The binder covers a patch of Cas1, the CRISPR-associated endonuclease from Thermotoga maritima, where exposed strand edges and hydrophobic side chains lie among basic residues, with a helix alongside. The 63-residue minibinder starts with a loop, a strand and two helices against this surface. All structures and binding outcomes here are computed, and none has been measured.

Target: MESVYLFSSGTLKRKANTICLETESGRKYIPVENVMDIKVFGEVDLNKRFLEFLSQKRIPIHFFNREGYYVGTFYPREYLNSGFLILKQAEHYINQEKRMLIAREIVSRSFQNMVDFLKKRKVRADSLTRYKKKAEEASNVSELMGIEGNAREEYYSMIDSLVSDERFRIEKRTRRPPKNFANTLISFGNSLLYTTVLSLIYQTHLDPRIGYLHETNFRRFSLNLDIAELFKPAVVDRLFLNLVNTRQINEKHFDEISEGLMLNDEGKSLFVKNYEQALRETVFHKKLNRYVSMRSLIKMELHKLEKHLIGEQVFGSEE

Starting binder: SEMSKDFMFGPEGILEVSSEADADLVERYLQNPDSVTPEERERIRELQRENREAFEEFMRRFQ

Co-folded model of the target and the binder:
């Protein structure tokens, strides 16, 4: 299952059993087999008939504006959801103890992944290990989010010690809008990861609006934000650091706008190519005794959550 | 370069057609292979030769 990224302007249409992009320079035809989703950055027209086709083929489409900010998703009618699993998702949210079991696990594992990222790069992470223990003992979501905020601030300070070009230091996290090169890159990468996880949730029985850590008042997708926390160090933070320190990304990949910075089209294309390579990279899975892709690991976490909700396996187990 | 003009990223087997006449022909062929004339089928073979690897992957994934 692979993503299609559209950077050019044109019209999306169904042609026979293909996705067709019509541009001034010609037409591109994409077979629907093994298409996970479509991510649109260009100025694209489409109609109801095209959305009906995507729904029949079970393909979500995600939209980003010119600045690279997430706009929204056409999430086709769910075909795998079950009333039983949705009720279990709700039960684990409403019951504070059940909710906290899941929420603590997400934060604790996120901190461990930050520690692993830093230790691999010979940065001492003792304070993050202490935050991990605090998170494991948190009694409510508000306490847990306070611990997470403090730990993340220190984590970014530690990443800054690894950034060779001072212009690309994170310094302080800014999101609306990002105020420097680093914050622009991290926000863009996070948006790609959130939509990747959202598309993977679509392939499960889970409802993406019912998460356990992030508060979205059920008006927005939240479960994808929760699961993405587990993968930010290995995917987004790693990609940021590698692209900056190898000088593959530099100041020429950004444009100034009235409220801050944005990646230009060359910068977005370069980031996306490396992001997709990072998702295809394999890691050794000790329990399975084989190599698995990062994208497969994300889907495996979603299946672990499904098993937890139906009582087959605890979400925090090594399996 | 091709990288600076790459406006689409995705799986292999993306079929690109630059002319409207060729695009109309390809679309008729994809819908019904028997709808094209022998001359039109030879034009499709030319397009296949111009991008053999992408076309073969496209046809493998089509349907």

## Mutant 1: F62L

With F62L, in the binder's second helix, predicted binding is weaker. Phe62 rests against the target's Ala16, Asn17 and Thr18. Leucine may cover that patch less well, but the mutant has no reliable pose to show it.

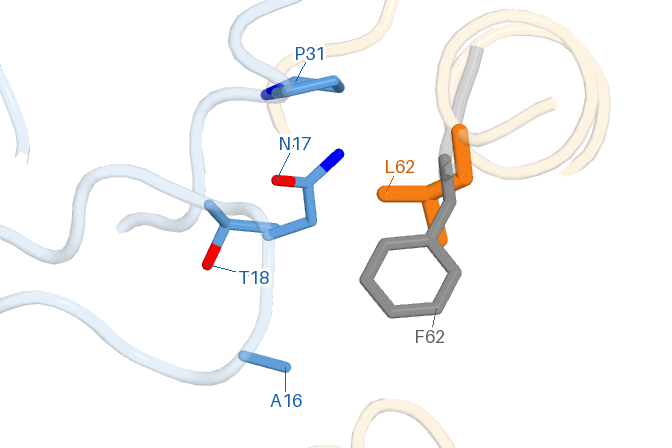
F62L near target Ala16, Asn17 and Thr18, with the old side chain gray, the new one orange and target residues blue. The close-ups each come from a single predicted structure, whose polar contacts are dashed; the text follows the consensus of the predictions, so the two can differ.

## Mutant 2: E27A

E27A, in the first helix, is predicted to bind worse. Glu27 forms salt bridges with the target's Lys15 and Arg27 and hydrogen-bonds to its Tyr29. The new pose is uncertain, but a methyl group can make none of these bonds.

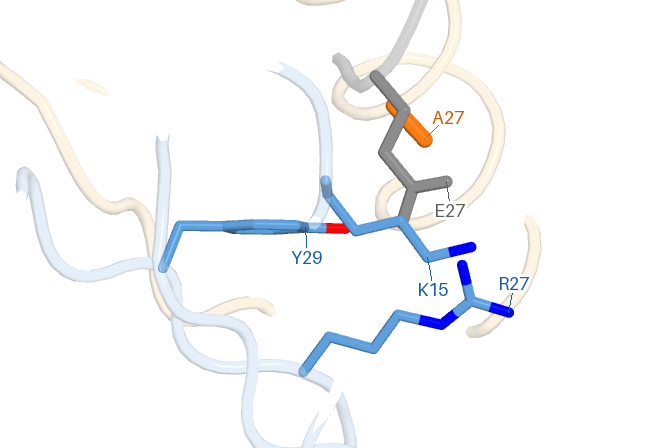
E27A, laid onto the baseline pose, with target Lys15, Arg27 and Tyr29.

## Mutant 3: F7Y

The loop edit F7Y leaves predicted binding essentially unchanged. Tyrosine keeps the backbone hydrogen bonds to target Phe7 and Ser8 and still lies against the former's ring. An added contact with target Ser269 brings no evident benefit, so the baseline keeps phenylalanine.

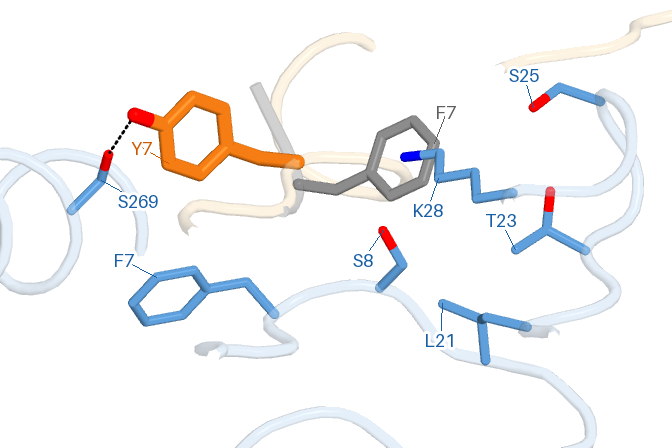
F7Y with target Phe7, Ser8 and Ser269.

## Mutant 4: F7R, P11Q, E27L

Combining the loop edits F7R and P11Q with E27L makes predicted binding weaker. They remove the ring beside target Phe7, the proline touching target Glu2, and the carboxylate at binder position 27. Any could matter, and the mutant cannot be placed with confidence.

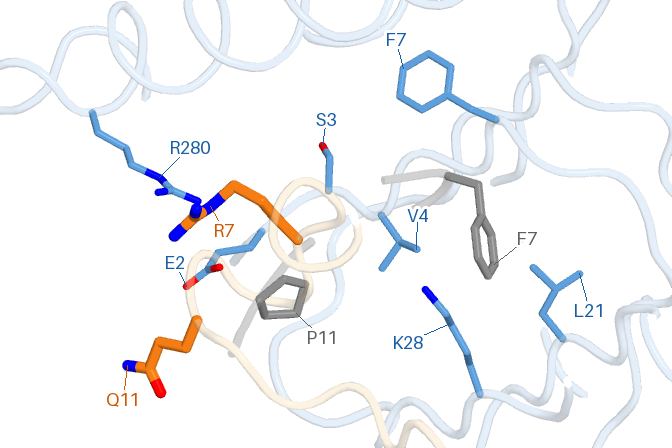
F7R and P11Q, laid onto the baseline pose, with target Glu2 and Phe7.

## Mutant 5: V17W, V26L, F62M

The mutant carrying V17W, V26L and F62M is predicted to bind much worse, and its pose is unresolved. In the baseline, the strand's Val17 pairs with the backbone of target Arg27 and touches target Tyr29, while Val26, in the first helix, has no steady contact. Tryptophan may crowd the strand, though losing Phe62 could also contribute.

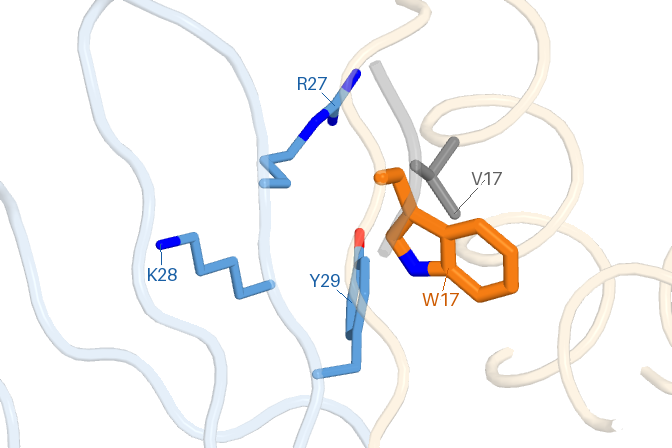
V17W with target Arg27, Lys28 and Tyr29.

## Mutant 6: M8D, F9W, V17Q

Predicted binding is far weaker with M8D, F9W and V17Q. In the binder's loop, Met8 sits among target Leu6, Leu21, Lys28 and Ile30, and Phe9 lies against target Tyr5, Lys273 and Glu276. Charge in a greasy patch, a larger ring and a polar strand residue are all plausible costs, with no dependable pose to separate them.

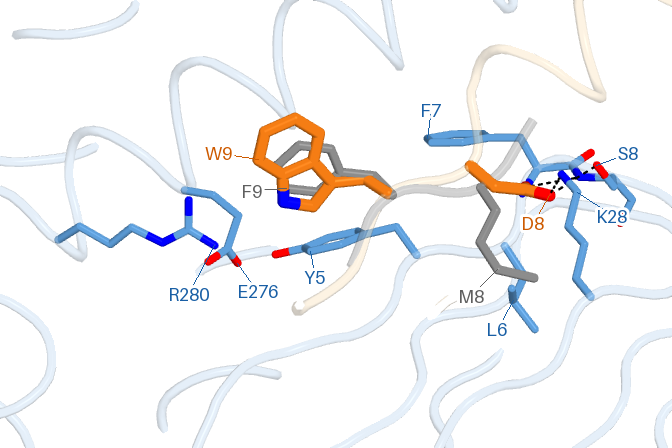
F9W and M8D with target Tyr5, Leu6, Lys28 and Glu276.

## Mutant 7: F7V, F9L, V17E

F7V, F9L and V17E together also leave predicted binding much weaker. The loop loses the rings that meet target Phe7 and Tyr5, and a charge replaces the valine beside target Tyr29. Lost hydrophobic contact is a reasonable guess, although no convincing pose emerges.

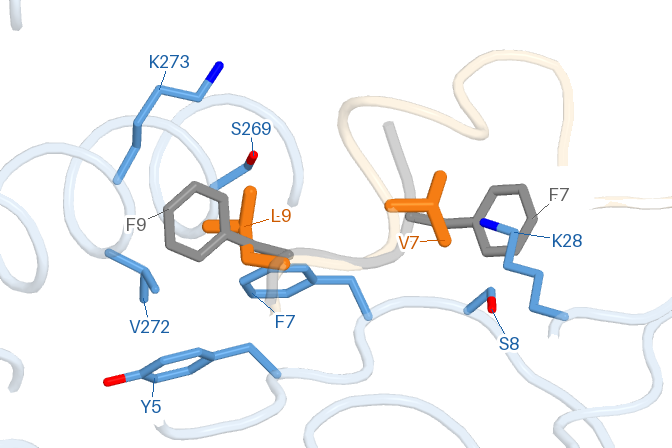
F9L and F7V with target Tyr5, Phe7 and Lys273.

## Mutant 8: F9H

F9H is predicted to bind about as well as the baseline, which stays. Histidine preserves the backbone hydrogen bond to target Tyr5 and the contacts with Tyr5 and Lys273, touching Val272 instead of Glu276. A smaller, more polar ring seems adequate here.

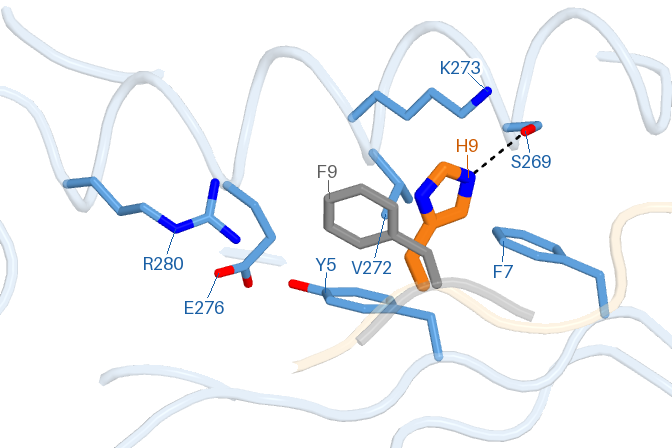
F9H with target Tyr5, Val272, Lys273 and Glu276.

## Mutant 9: A23D

A23D, in the first helix, gives much weaker predicted binding and no trustworthy pose. Ala23 lies against target Arg27, so an acid might look attractive. But binder Glu20, Asp24 and Glu27 already pair with that arginine, and another carboxylate probably crowds and repels them.

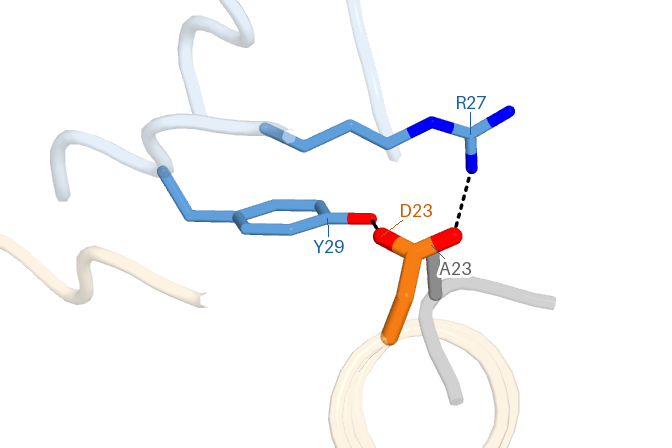
A23D with target Arg27 and Tyr29.

## Mutant 10: E27V

With E27V, the binder is predicted to bind worse, again without a settled pose. Like alanine and leucine, valine cannot pair with target Lys15 and Arg27 or hydrogen-bond to Tyr29, suggesting that this position needs its carboxylate.

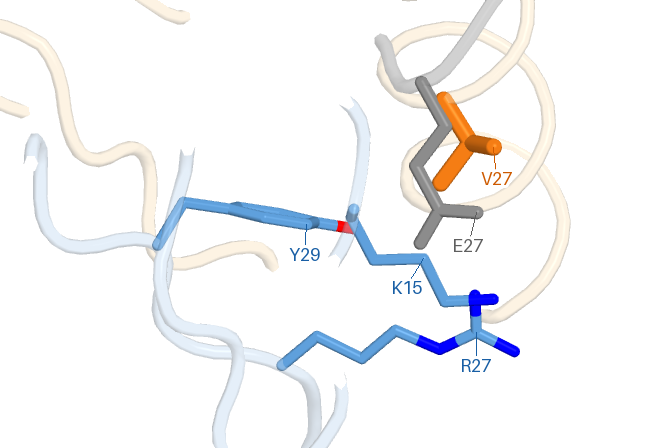
E27V, laid onto the baseline pose, with target Lys15, Arg27 and Tyr29.

## Mutant 11: Q31E

Predicted binding is stronger with Q31E, in the first helix. Gln31 only grazes target Ala16, whereas glutamate settles against it and hydrogen-bonds to its backbone. Binder Glu27 also no longer sits close to the like-charged target Glu22. Both changes may help, and this mutant becomes the baseline.

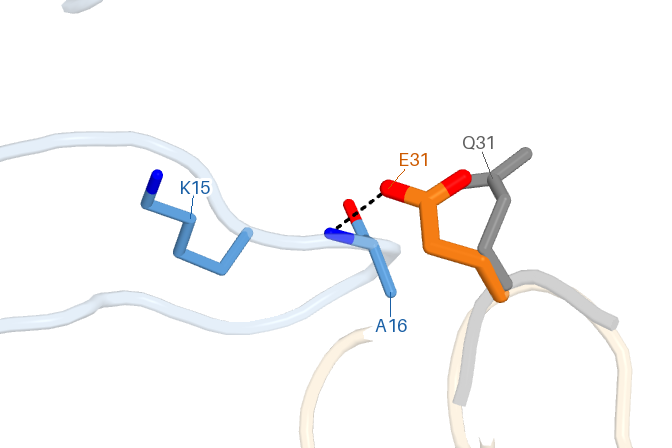
Q31E with target Lys15 and Ala16.

## Mutant 12: M8D, L15I, E31Q

M8D, L15I and the reversion E31Q are together predicted to bind worse. The pose shifts, and Asp8 trades much of methionine's hydrophobic contact for hydrogen bonds to target Phe7 and Ser8 and a salt bridge with Lys28. The strand's Ile15 keeps its backbone bond to target Tyr29 but loses the packing, while Gln31 gives up the bond to target Ala16. The losses apparently outweigh the gains.

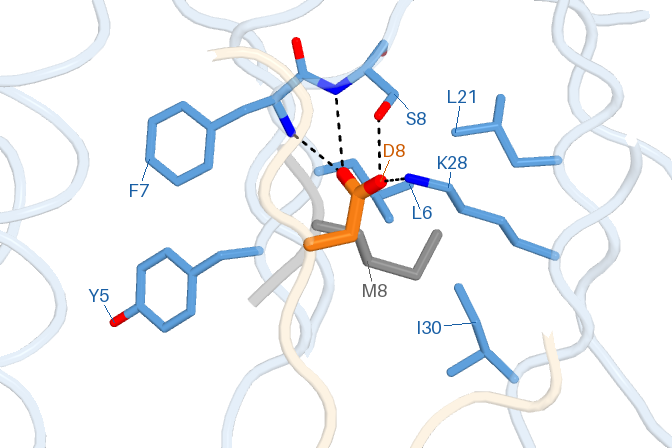
M8D with target Leu6, Phe7, Ser8 and Lys28.

## Mutant 13: F9L, G13Y, I14R

Three loop edits, F9L, G13Y and I14R, make predicted binding far weaker. In a shifted pose, Tyr13 reaches target Ile30, Pro31 and Val35, and Arg14 still touches Ile30. Leu9, however, loses the backbone bond to target Tyr5 and nearly all of phenylalanine's packing. That may be the main cost, though the edit is not isolated.

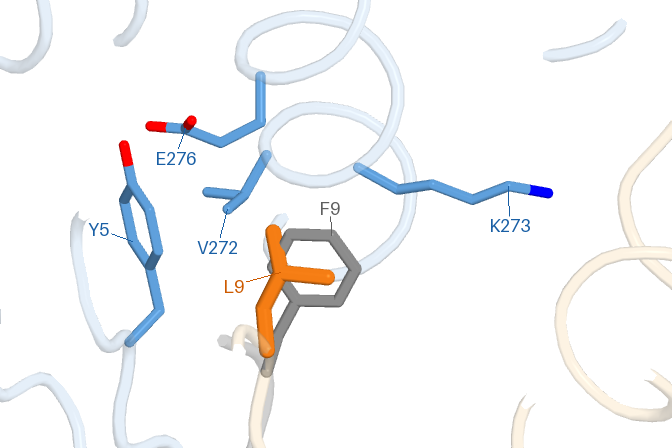
F9L with target Tyr5, Val272, Lys273 and Glu276.

## Mutant 14: I14V, L15I, F62L

With I14V, L15I and F62L, predicted binding is much stronger, making this the new baseline. Val14 touches target Lys28 as well as Ile30, and Ile15 holds on to target Tyr29. The pose rearranges, with Leu62 lying on the target helix at Ser269, Leu270 and Lys273, away from phenylalanine's old patch.

The binder's loop slides too: Met3 gains target Leu21 and Thr23, and Asp6 takes over from Met8 beside target Leu6. F62L alone was unfavorable in the starting design, so the gain probably depends on context, and no single edit can be credited.

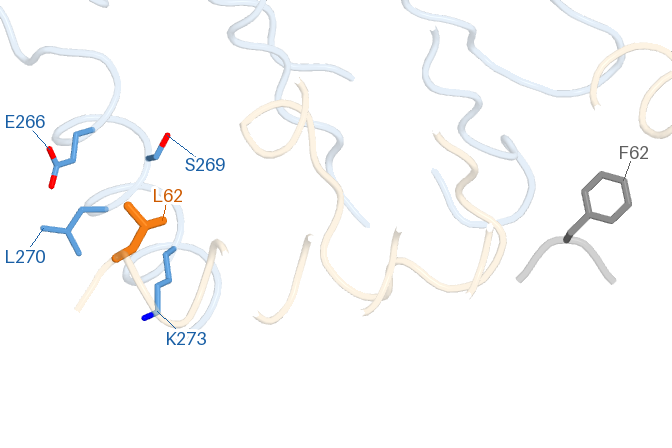
F62L, with the old binder laid onto the new pose, beside target Ser269, Leu270 and Lys273.

## Mutant 15: K5P, D6E, L62N

K5P, D6E and L62N give a mutant predicted to bind far worse. In the loop, proline loses Lys5's salt bridge with target Asp265, although Glu6 keeps most of aspartate's contacts and adds a salt bridge with target Lys28. Polar Asn62 only brushes the helix that leucine covered, and binder Glu2 and Met3 lose contacts. These combined losses probably explain the drop.

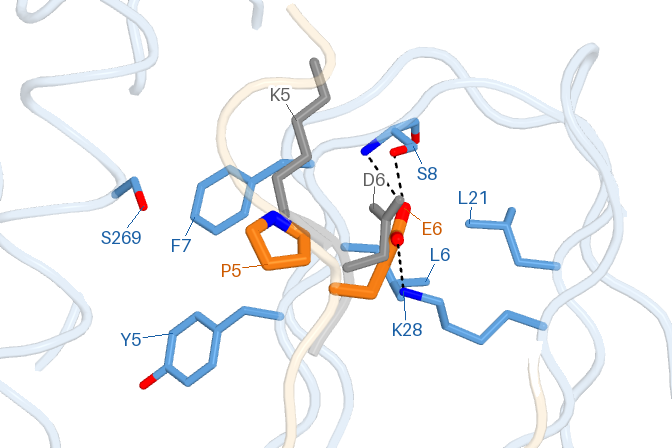
D6E and K5P with target Leu6, Phe7, Ser8 and Lys28.

## What the target wants

The best design overall is mutant 14, carrying I14V, L15I, Q31E and F62L. It is predicted to bind much better than the start, with a confidently modelled interface.

Final binder: SEMSKDFMFGPEGVIEVSSEADADLVERYLENPDSVTPEERERIRELQRENREAFEEFMRRLQ

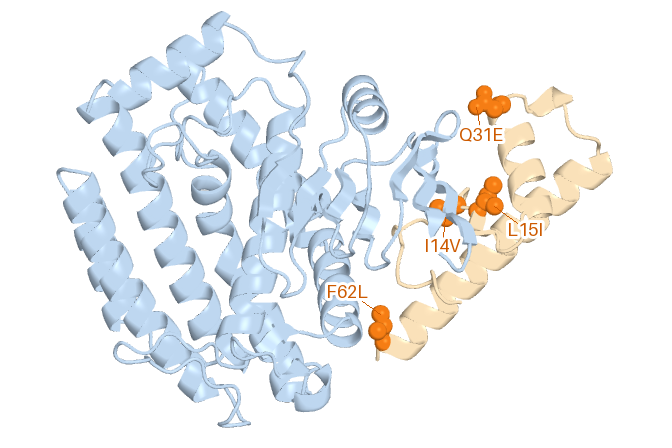
The final complex, with the target pale blue, the binder pale orange and side chains that differ from the start as orange spheres.

The predictions favor a binder strand whose hydrophobic residues 15 and 17 pair with the backbone of target Tyr29 and Arg27. Beside it, they favor Glu27 bridging target Lys15 and Arg27, a small residue at binder position 23, and Glu31 against target Ala16.

In the final pose, the binder's loop offers rings at 7 and 9, Lys5 to target Asp265 and Asp6 to target Ser8, while Leu62 covers the target helix. These preferences are less certain, since none was tested singly in that pose.

The predictions argue against aspartate at binder position 23 and nonpolar residues at 27. More tentatively, from combined edits, they disfavor bulky or polar residues at 17, leucine at 9, proline at 5 and asparagine at 62.